Designing a nanobody against an Mth938-like domain-containing protein

The starting design is a 122-residue nanobody that sits across strands, helices and loops of its target, an Mth938-like domain-containing protein from Alphaproteobacteria. All structures and binding effects described here are computed predictions, not measurements.

Target sequence: MRSVPEVSERFLPERALIDSYGNGGFRFAGMSHQGSLLILADGMHAWRPGRFADVGLADFATVLSAGKQPAFLLFGTGATMHLPSPHLMQAFAEAGTALEAMTTGAAVRTYNILLAEKRDVAAALLAVELAR

Starting nanobody: QVQLVESGGGVVQAGGSLRLSCAASGSLRGVFKFAWYRQAPGNVRRLVAAIYVIIDKINYEDSVRGRFTISRDNAENTVSLQMNSLKPEDTAIYYCNVRRLSPSGNTLETSWGQGTQVTVSS

Computed backbone of the complex, before any changes:
Amino acid sequence: MRSVPEVSERFLPERALIDSYGNGGFRFAGMSHQGSLLILADGMHAWRPGRFADVGLADFATVLSAGKQPAFLLFGTGATMHLPSPHLMQAFAEAGTALEAMTTGAAVRTYNILLAEKRDVAAALLAVELAR
Amino acid sequence: QVQLVESGGGVVQAGGSLRLSCAASGSLRGVFKFAWYRQAPGNVRRLVAAIYVIIDKINYEDSVRGRFTISRDNAENTVSLQMNSLKPEDTAIYYCNVRRLSPSGNTLETSWGQGTQVTVSS
């Protein structure tokens, strides 16, 4: 039996600027969230993986199977930049969603700039201990 | 659309240098990233170096850090990769890559060059 894609716990019904990150979490909209963060058109969500090595295709199920997929996703891979697996890249290509991997710090800065410009930006951000 | 023309590939002995150049033309508004990728035989295409324009940041693959330098010339719309201290394992087809935000800002549009061969003999 094929499992239904996991729906991550949603903290906000809309996107928010990320005020700070580090110590394994993110601060936004007057809140502190411990752990990784998934940001989609419908808000800010908890994201399961803690480290790049733990990331699998299933962790993007809500991105890839949603009725209204984002046009692109910023993937913050942690303290250092990691290249997504060929299988992940293929899944995103088939879905028509561009995947852009960068360090979590770079992804946070890029996300905030694009959101402030009122752009439709999605992000999957692995938490890090130290903000750069 | 963006058109990309690479040049500068060739055969060089280990320890040598090459400079790759990528001339970009067409609609260059909203450029998100200029990058060089490479693909060795039997392997997938992998990032070598990128300029993330929107945050003004340069990133390098670990194996080339300190040996390769990516740069751009805004007046000429060219992106270059200076490759020093070349090793046989740097042998690959090198591809220029541009990603730009569409005018609506909701799509990352990707353009690739045709590739230029770099062969490093031992």

Numbering is sequential along each chain, not an antibody scheme, and residues belong to the binder unless marked as the target's.

All three binding loops converge on target Glu100: Lys33 (CDR1) and Arg99 (CDR3) form salt bridges with it, and Tyr52 (CDR2) adds a hydrogen bond. Phe32, Ile54, Ile55, Leu101 and Leu108 cover largely hydrophobic surface, while framework Arg46 and Leu47 rest on target Leu83 and Met81. Lys57 in CDR2 lies near target Arg109.

Step 1. Leu101Phe + Thr107Gly changes CDR3 residues touching target Phe72 and Ala71, respectively. The variant ranks worse, so the starting design remains the running best. Phe101 additionally reaches target Leu114 and Arg119, while Gly107 only grazes target Ala71. These contacts do not clearly explain the loss.

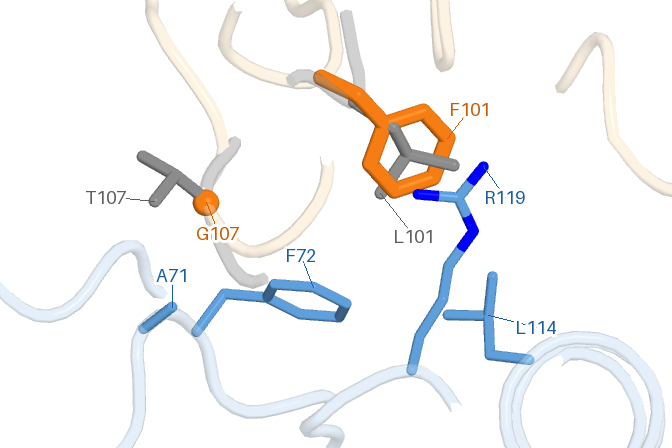
Leu101Phe + Thr107Gly, with old side chains gray, new ones orange, and target Ala71, Phe72, Leu114 and Arg119 blue. In every panel, a dashed line is a polar contact in that particular model; only those that persist from model to model count as bonds in the text.

Step 2. Tyr52Glu + Ser104Lys replaces a ring contacting target Glu100, Ala101 and Met102, and a serine skimming target Arg119. The pair ranks far worse. No reliable binding pose emerges, plausibly because Glu52 sets a negative charge beside target Glu100.

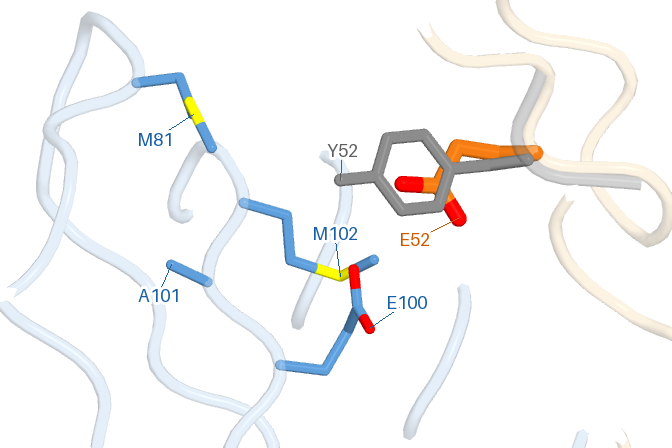
Tyr52Glu, overlaid on the earlier pose, near target Glu100, Ala101 and Met102.

Step 3. Tyr52Phe + Lys57Glu removes the hydroxyl that bonds to target Glu100 and reverses the charge beside target Arg109. This ranks far better and becomes the running best. Phe52 still lies against target Glu100 and Met102, and Glu57 forms a salt bridge with target Arg109. Turning repulsion into attraction is a likely reason, though neither change is tested alone.

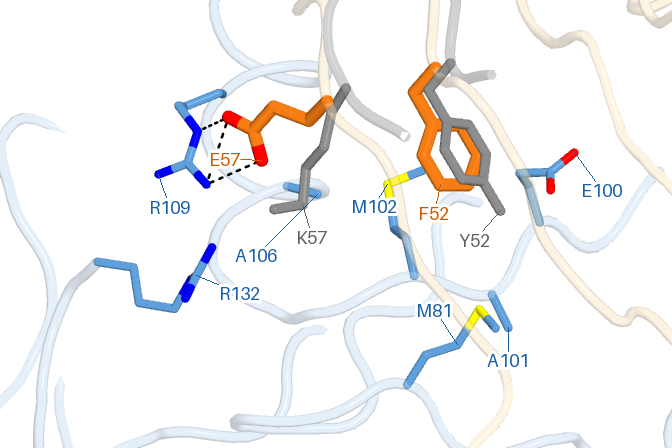
Tyr52Phe + Lys57Glu with target Glu100, Met102 and Arg109.

Step 4. Ile54Leu + Arg99Lys + Asn106Arg + Thr107Gly alters Ile54 on target Ile113, Arg99 on target Leu99 and Glu100, and two residues by target Ala71. The set is predicted to be advantageous and is carried forward. Leu54 shifts to target Leu114, which Leu101 now also reaches. Lys99 keeps the salt bridge but loses a backbone hydrogen bond, and Arg106 and Gly107 make only glancing contact. Better hydrophobic cover of target Leu114 may contribute.

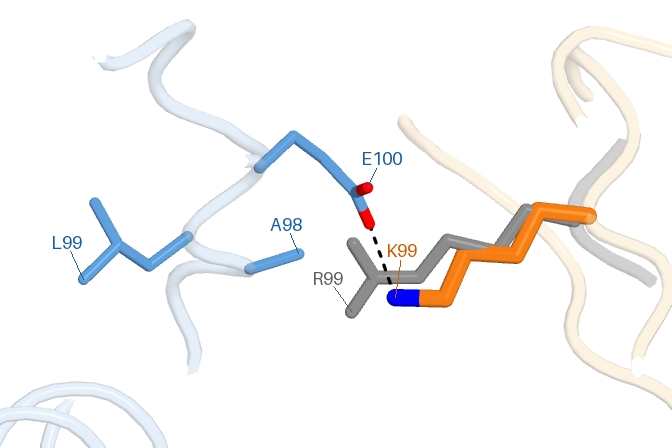
Arg99Lys with target Ala98, Leu99 and Glu100.

Step 5. Phe32Ser + Lys33Arg + Leu54Pro + Ile55Arg changes the CDR1 pair at target Glu100 and the CDR2 pair on target Ala106, Arg109 and Leu114. The result ranks far worse. Its pose is uncertain, but losing large hydrophobic side chains and adding positive charge near target Arg109 could both hurt.

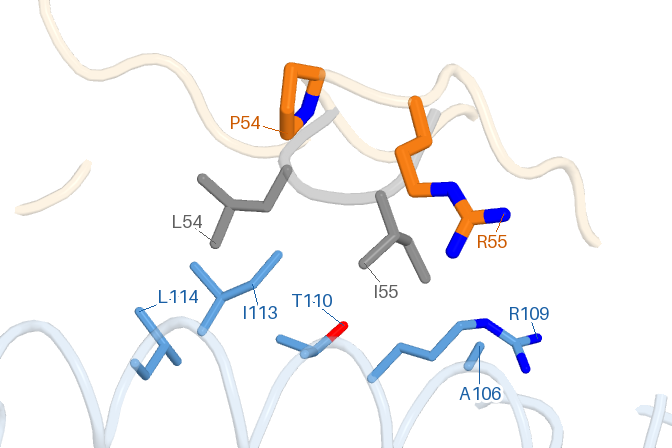
Leu54Pro + Ile55Arg, overlaid on the earlier pose, near target Arg109, Ile113 and Leu114.

Step 6. Lys33Tyr + Glu57Asn + Asn59Ile + Gly107Phe replaces salt-bridge partners of target Glu100 and Arg109, an asparagine bonded to the backbone of target Thr103, and a glycine near target Ala71. It is predicted to be severely damaging. The binder cannot be placed reliably, perhaps because the new side chains cannot reproduce those polar links.

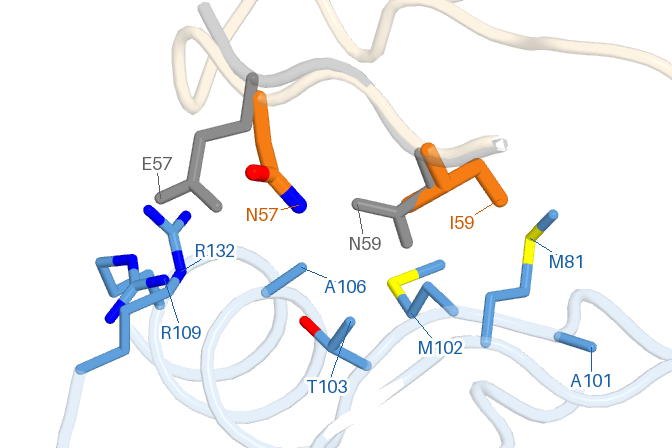
Glu57Asn + Asn59Ile, overlaid on the earlier pose, near target Met81, Thr103 and Arg109.

Step 7. Phe52Leu + Ile55Met + Leu101Trp + Leu108His reshapes side chains touching, in order, target Met102, Ala106, Leu114 and Phe72. This combination ranks far worse, and no dependable pose results. Bulky tryptophan or polar histidine may fit these hydrophobic patches poorly.

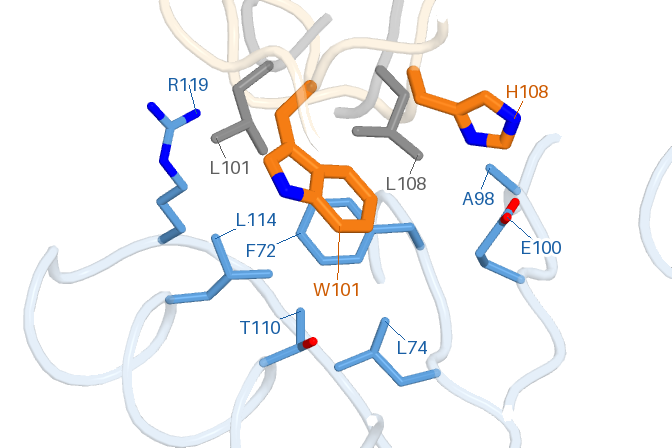
Leu101Trp + Leu108His with target Phe72, Glu100 and Leu114.

Step 8. Lys33Gln + Leu54Tyr + Glu57Trp + Gly107Ala swaps the residues at target Glu100, Leu114, Arg109 and, loosely, Ala71. The predicted effect is strongly damaging. The placement is unresolved; neutralizing two salt-bridge partners is a plausible cause.

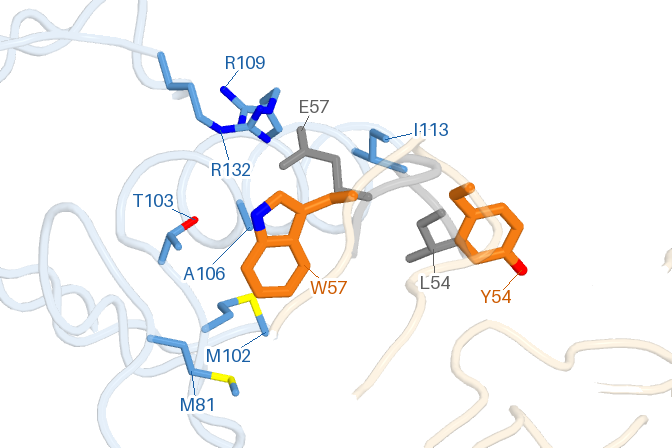
Leu54Tyr + Glu57Trp, overlaid on the earlier pose, near target Arg109 and Ile113.

Step 9. Phe32Leu + Phe52Ser + Ile55Ser + Lys99Arg changes residues lying on target Leu74, Met102, Ala106 and Glu100, respectively. The design ranks far worse. The pose shifts, and although Arg99 keeps the salt bridge and Ser55 stays in contact, Leu32 and Ser52 scarcely reach the target. Lost aromatic packing probably matters.

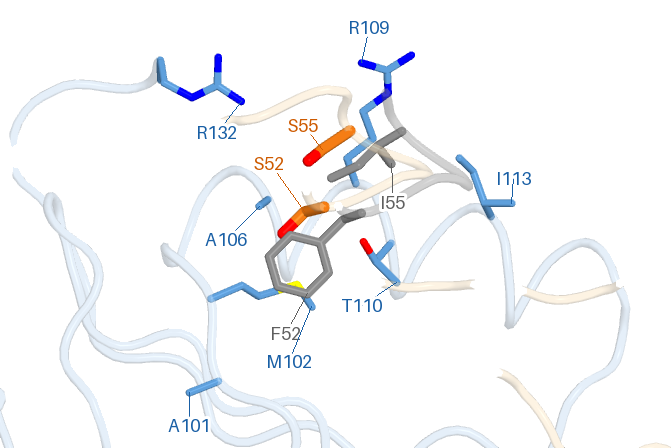
Phe52Ser + Ile55Ser with target Met102, Ala106 and Arg109.

Step 10. Phe32Ser + Asn59Val + Ser102Pro + Gly105Tyr alters the ring on target Leu74, the link to target Thr103, and two CDR3 residues by target Arg119. Together they are predicted to be highly damaging. CDR3 gains backbone hydrogen bonds to target Arg119, but Ser32 loses steady contact and Val59 cannot bond to target Thr103. The losses apparently outweigh the gains.

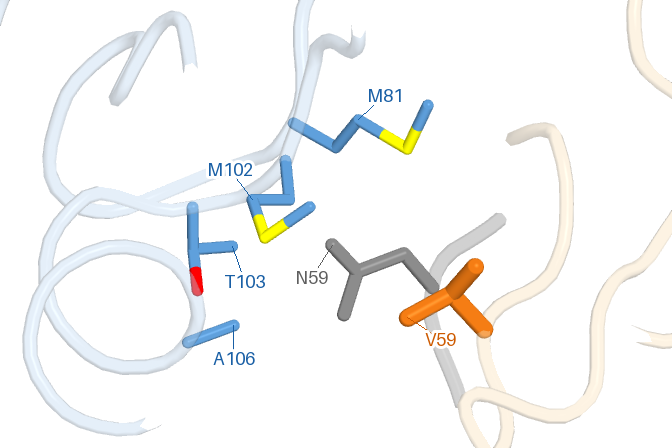
Asn59Val with target Met81, Met102 and Thr103.

Step 11. Glu57Asp + Asn59Lys + Ser102Arg changes partners of target Arg109, Thr103 and Arg119. It ranks far worse. Asp57 keeps the salt bridge and Arg102 the backbone bond, but Lys59 loses the bond to target Thr103. That loss, with reduced framework contact at target Leu83 and Pro86, may be responsible.

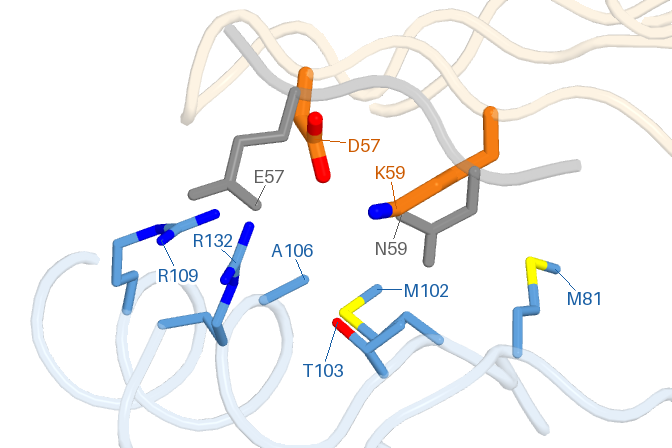
Glu57Asp + Asn59Lys with target Met81, Thr103 and Arg109.

Step 12. Lys33Ala + Phe52Ala + Leu101Phe replaces residues meeting target Glu100, Met102 and Leu114. The variant ranks far worse. Phe101 adds contact with target Phe72, but neither alanine holds a contact, and Asn59 lets go of target Met81 and Thr103. Hollowing out the center of the interface is the likely cost.

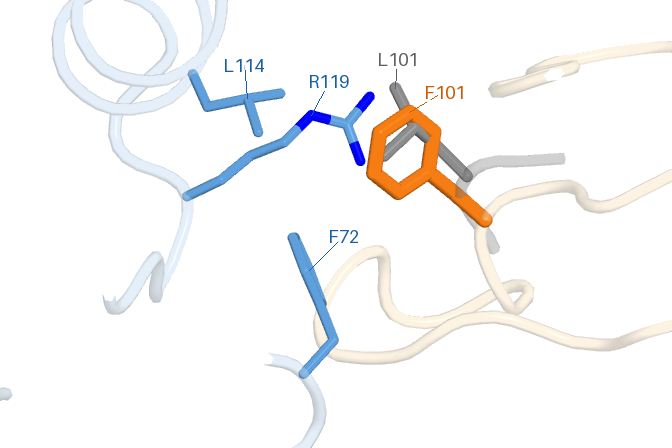
Leu101Phe with target Phe72, Leu114 and Arg119.

Step 13. Asn59Ser + Leu108Ile shortens the side chain on target Met81 and Thr103 and moves the branch point of the one on target Phe72 and Glu100. The pair is predicted to be very damaging. Ser59 loses the hydrogen bond, Ile108 retains only target Phe72, and Phe32 leaves target Leu74 and Thr110. Length and shape seem to matter even when polarity is conserved.

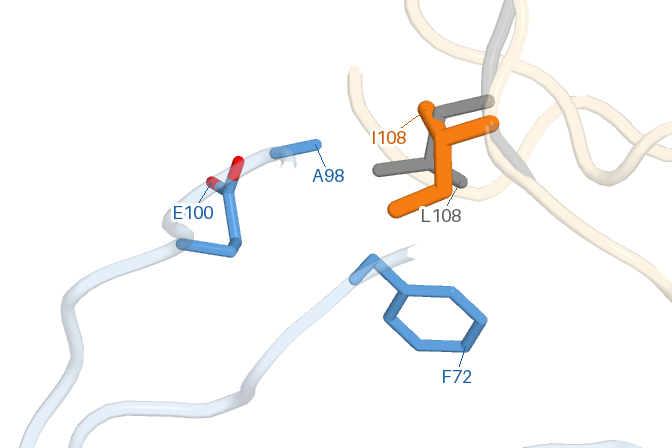
Leu108Ile with target Phe72, Ala98 and Glu100.

Step 14. Phe32His + Glu57Gln changes the ring on target Leu74, Glu100 and Thr110 and the acid paired with target Arg109. This ranks far worse and yields no trustworthy pose. Sizes change little, which suggests that lost hydrophobicity, lost charge or both are to blame.

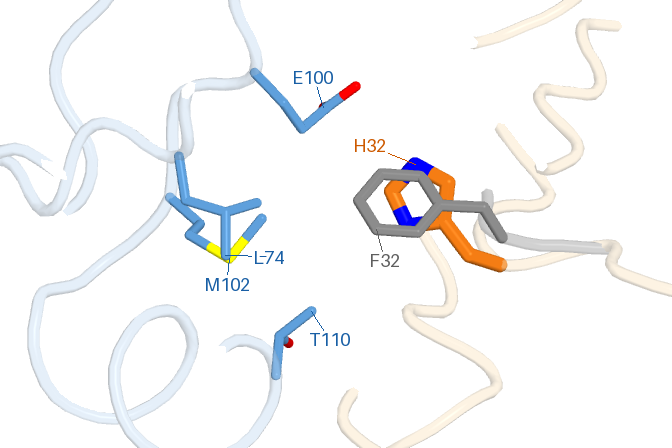
Phe32His with target Leu74, Glu100 and Thr110.

Step 15. Leu54Gly + Lys99Arg + Ser102Asp + Gly105Ile alters partners of target Leu114 and Glu100 and two residues by target Arg119. The set is predicted to be heavily damaging. Arg99 preserves the salt bridge, but Gly54 merely brushes target Ile113, and Asp102 and Ile105 make no lasting contact. Removing the leucine from the target helix may account for part of this.

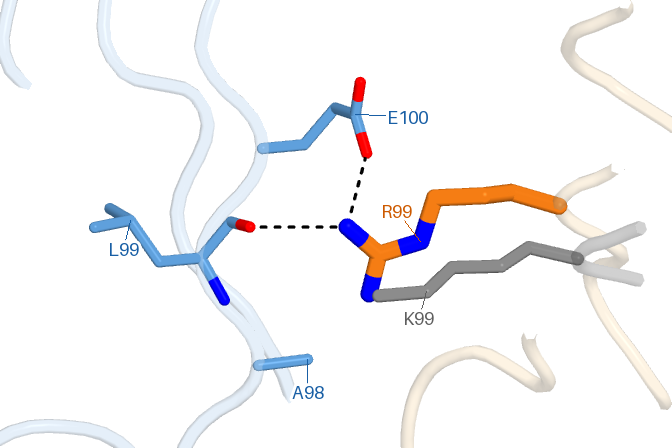
Lys99Arg with target Ala98, Leu99 and Glu100.

Step 16. Ile58Ala + Leu101Phe + Pro103Arg changes the leucine on target Leu114 and Arg119 and two residues without lasting target contact. The variant ranks better and becomes the running best. Phe101 adds target Phe72, Leu54 adds target Ile113, and framework Asp62 and Arg65 hydrogen-bond to target His82 and the backbone of target Met81. Ala58 and Arg103 stay off the target, but may help indirectly, since Phe101 also appears in losing variants.

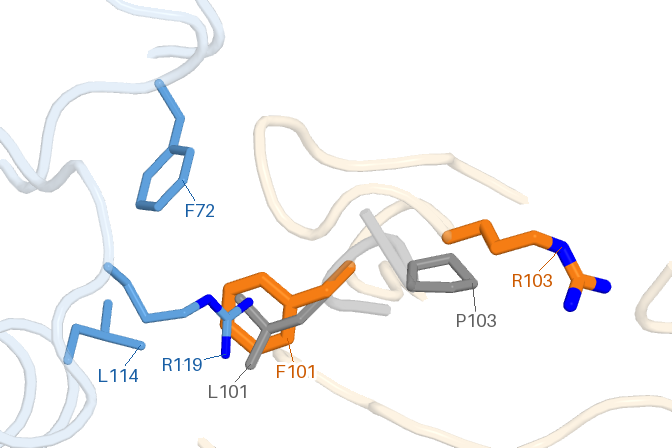
Leu101Phe + Pro103Arg with target Phe72, Leu114 and Arg119.

Step 17. Phe52Leu + Leu54Ala + Gly107Asn + Leu108Ile changes residues at target Met102, Leu114, Ala71 and Phe72, respectively. It ranks far worse. Leu52 still meets target Met102, but Ala54 loses target Leu114, Ile108 loses target Glu100, and Arg65 loses its hydrogen bond. Looser packing is the probable reason.

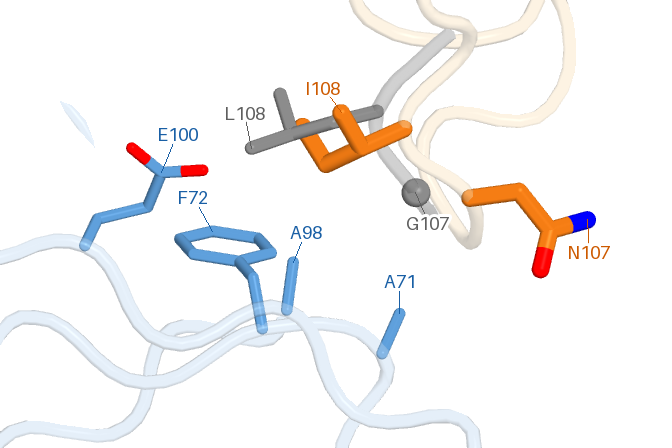
Gly107Asn + Leu108Ile with target Ala71, Phe72 and Glu100.

The overall best is the design from step 16, which ranks far better than the start and has a confidently predicted interface. It carries Tyr52Phe + Ile54Leu + Lys57Glu + Ile58Ala + Arg99Lys + Leu101Phe + Pro103Arg + Asn106Arg + Thr107Gly.

Final sequence: QVQLVESGGGVVQAGGSLRLSCAASGSLRGVFKFAWYRQAPGNVRRLVAAIFVLIDEANYEDSVRGRFTISRDNAENTVSLQMNSLKPEDTAIYYCNVKRFSRSGRGLETSWGQGTQVTVSS

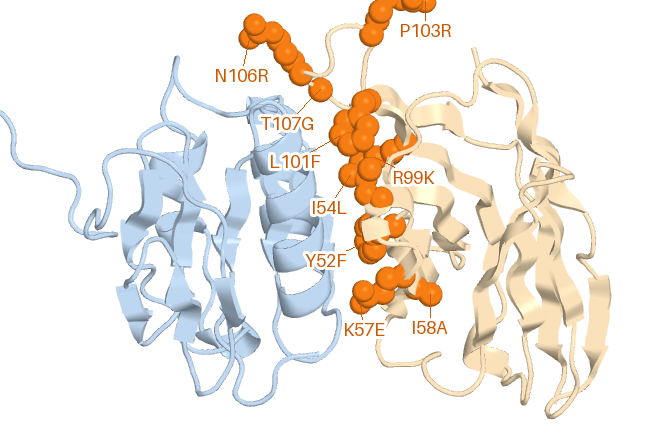
The final complex, with the target pale blue, the binder pale orange and side chains that differ from the start as orange spheres.

Because every step combines changes, this target's preferences at single positions are inferences. The predictions favor complementary charges: lysines at binder positions 33 and 99 for target Glu100, and glutamate at 57 for target Arg109. They also favor Asn59, whose amide reaches the backbone of target Thr103.

Around these polar links, they favor close hydrophobic packing: Phe32 on target Leu74, Phe52 on target Met102, Leu54 and Ile55 along the target helix, and Leu108 with a large nonpolar residue at 101 by target Phe72. The framework extends the interface over target Thr80 to Leu83. The predictions disfavor combinations that shrink these hydrophobic side chains or make them polar, remove the salt bridges, or bring like charges together, even when CDR3 gains contacts in exchange.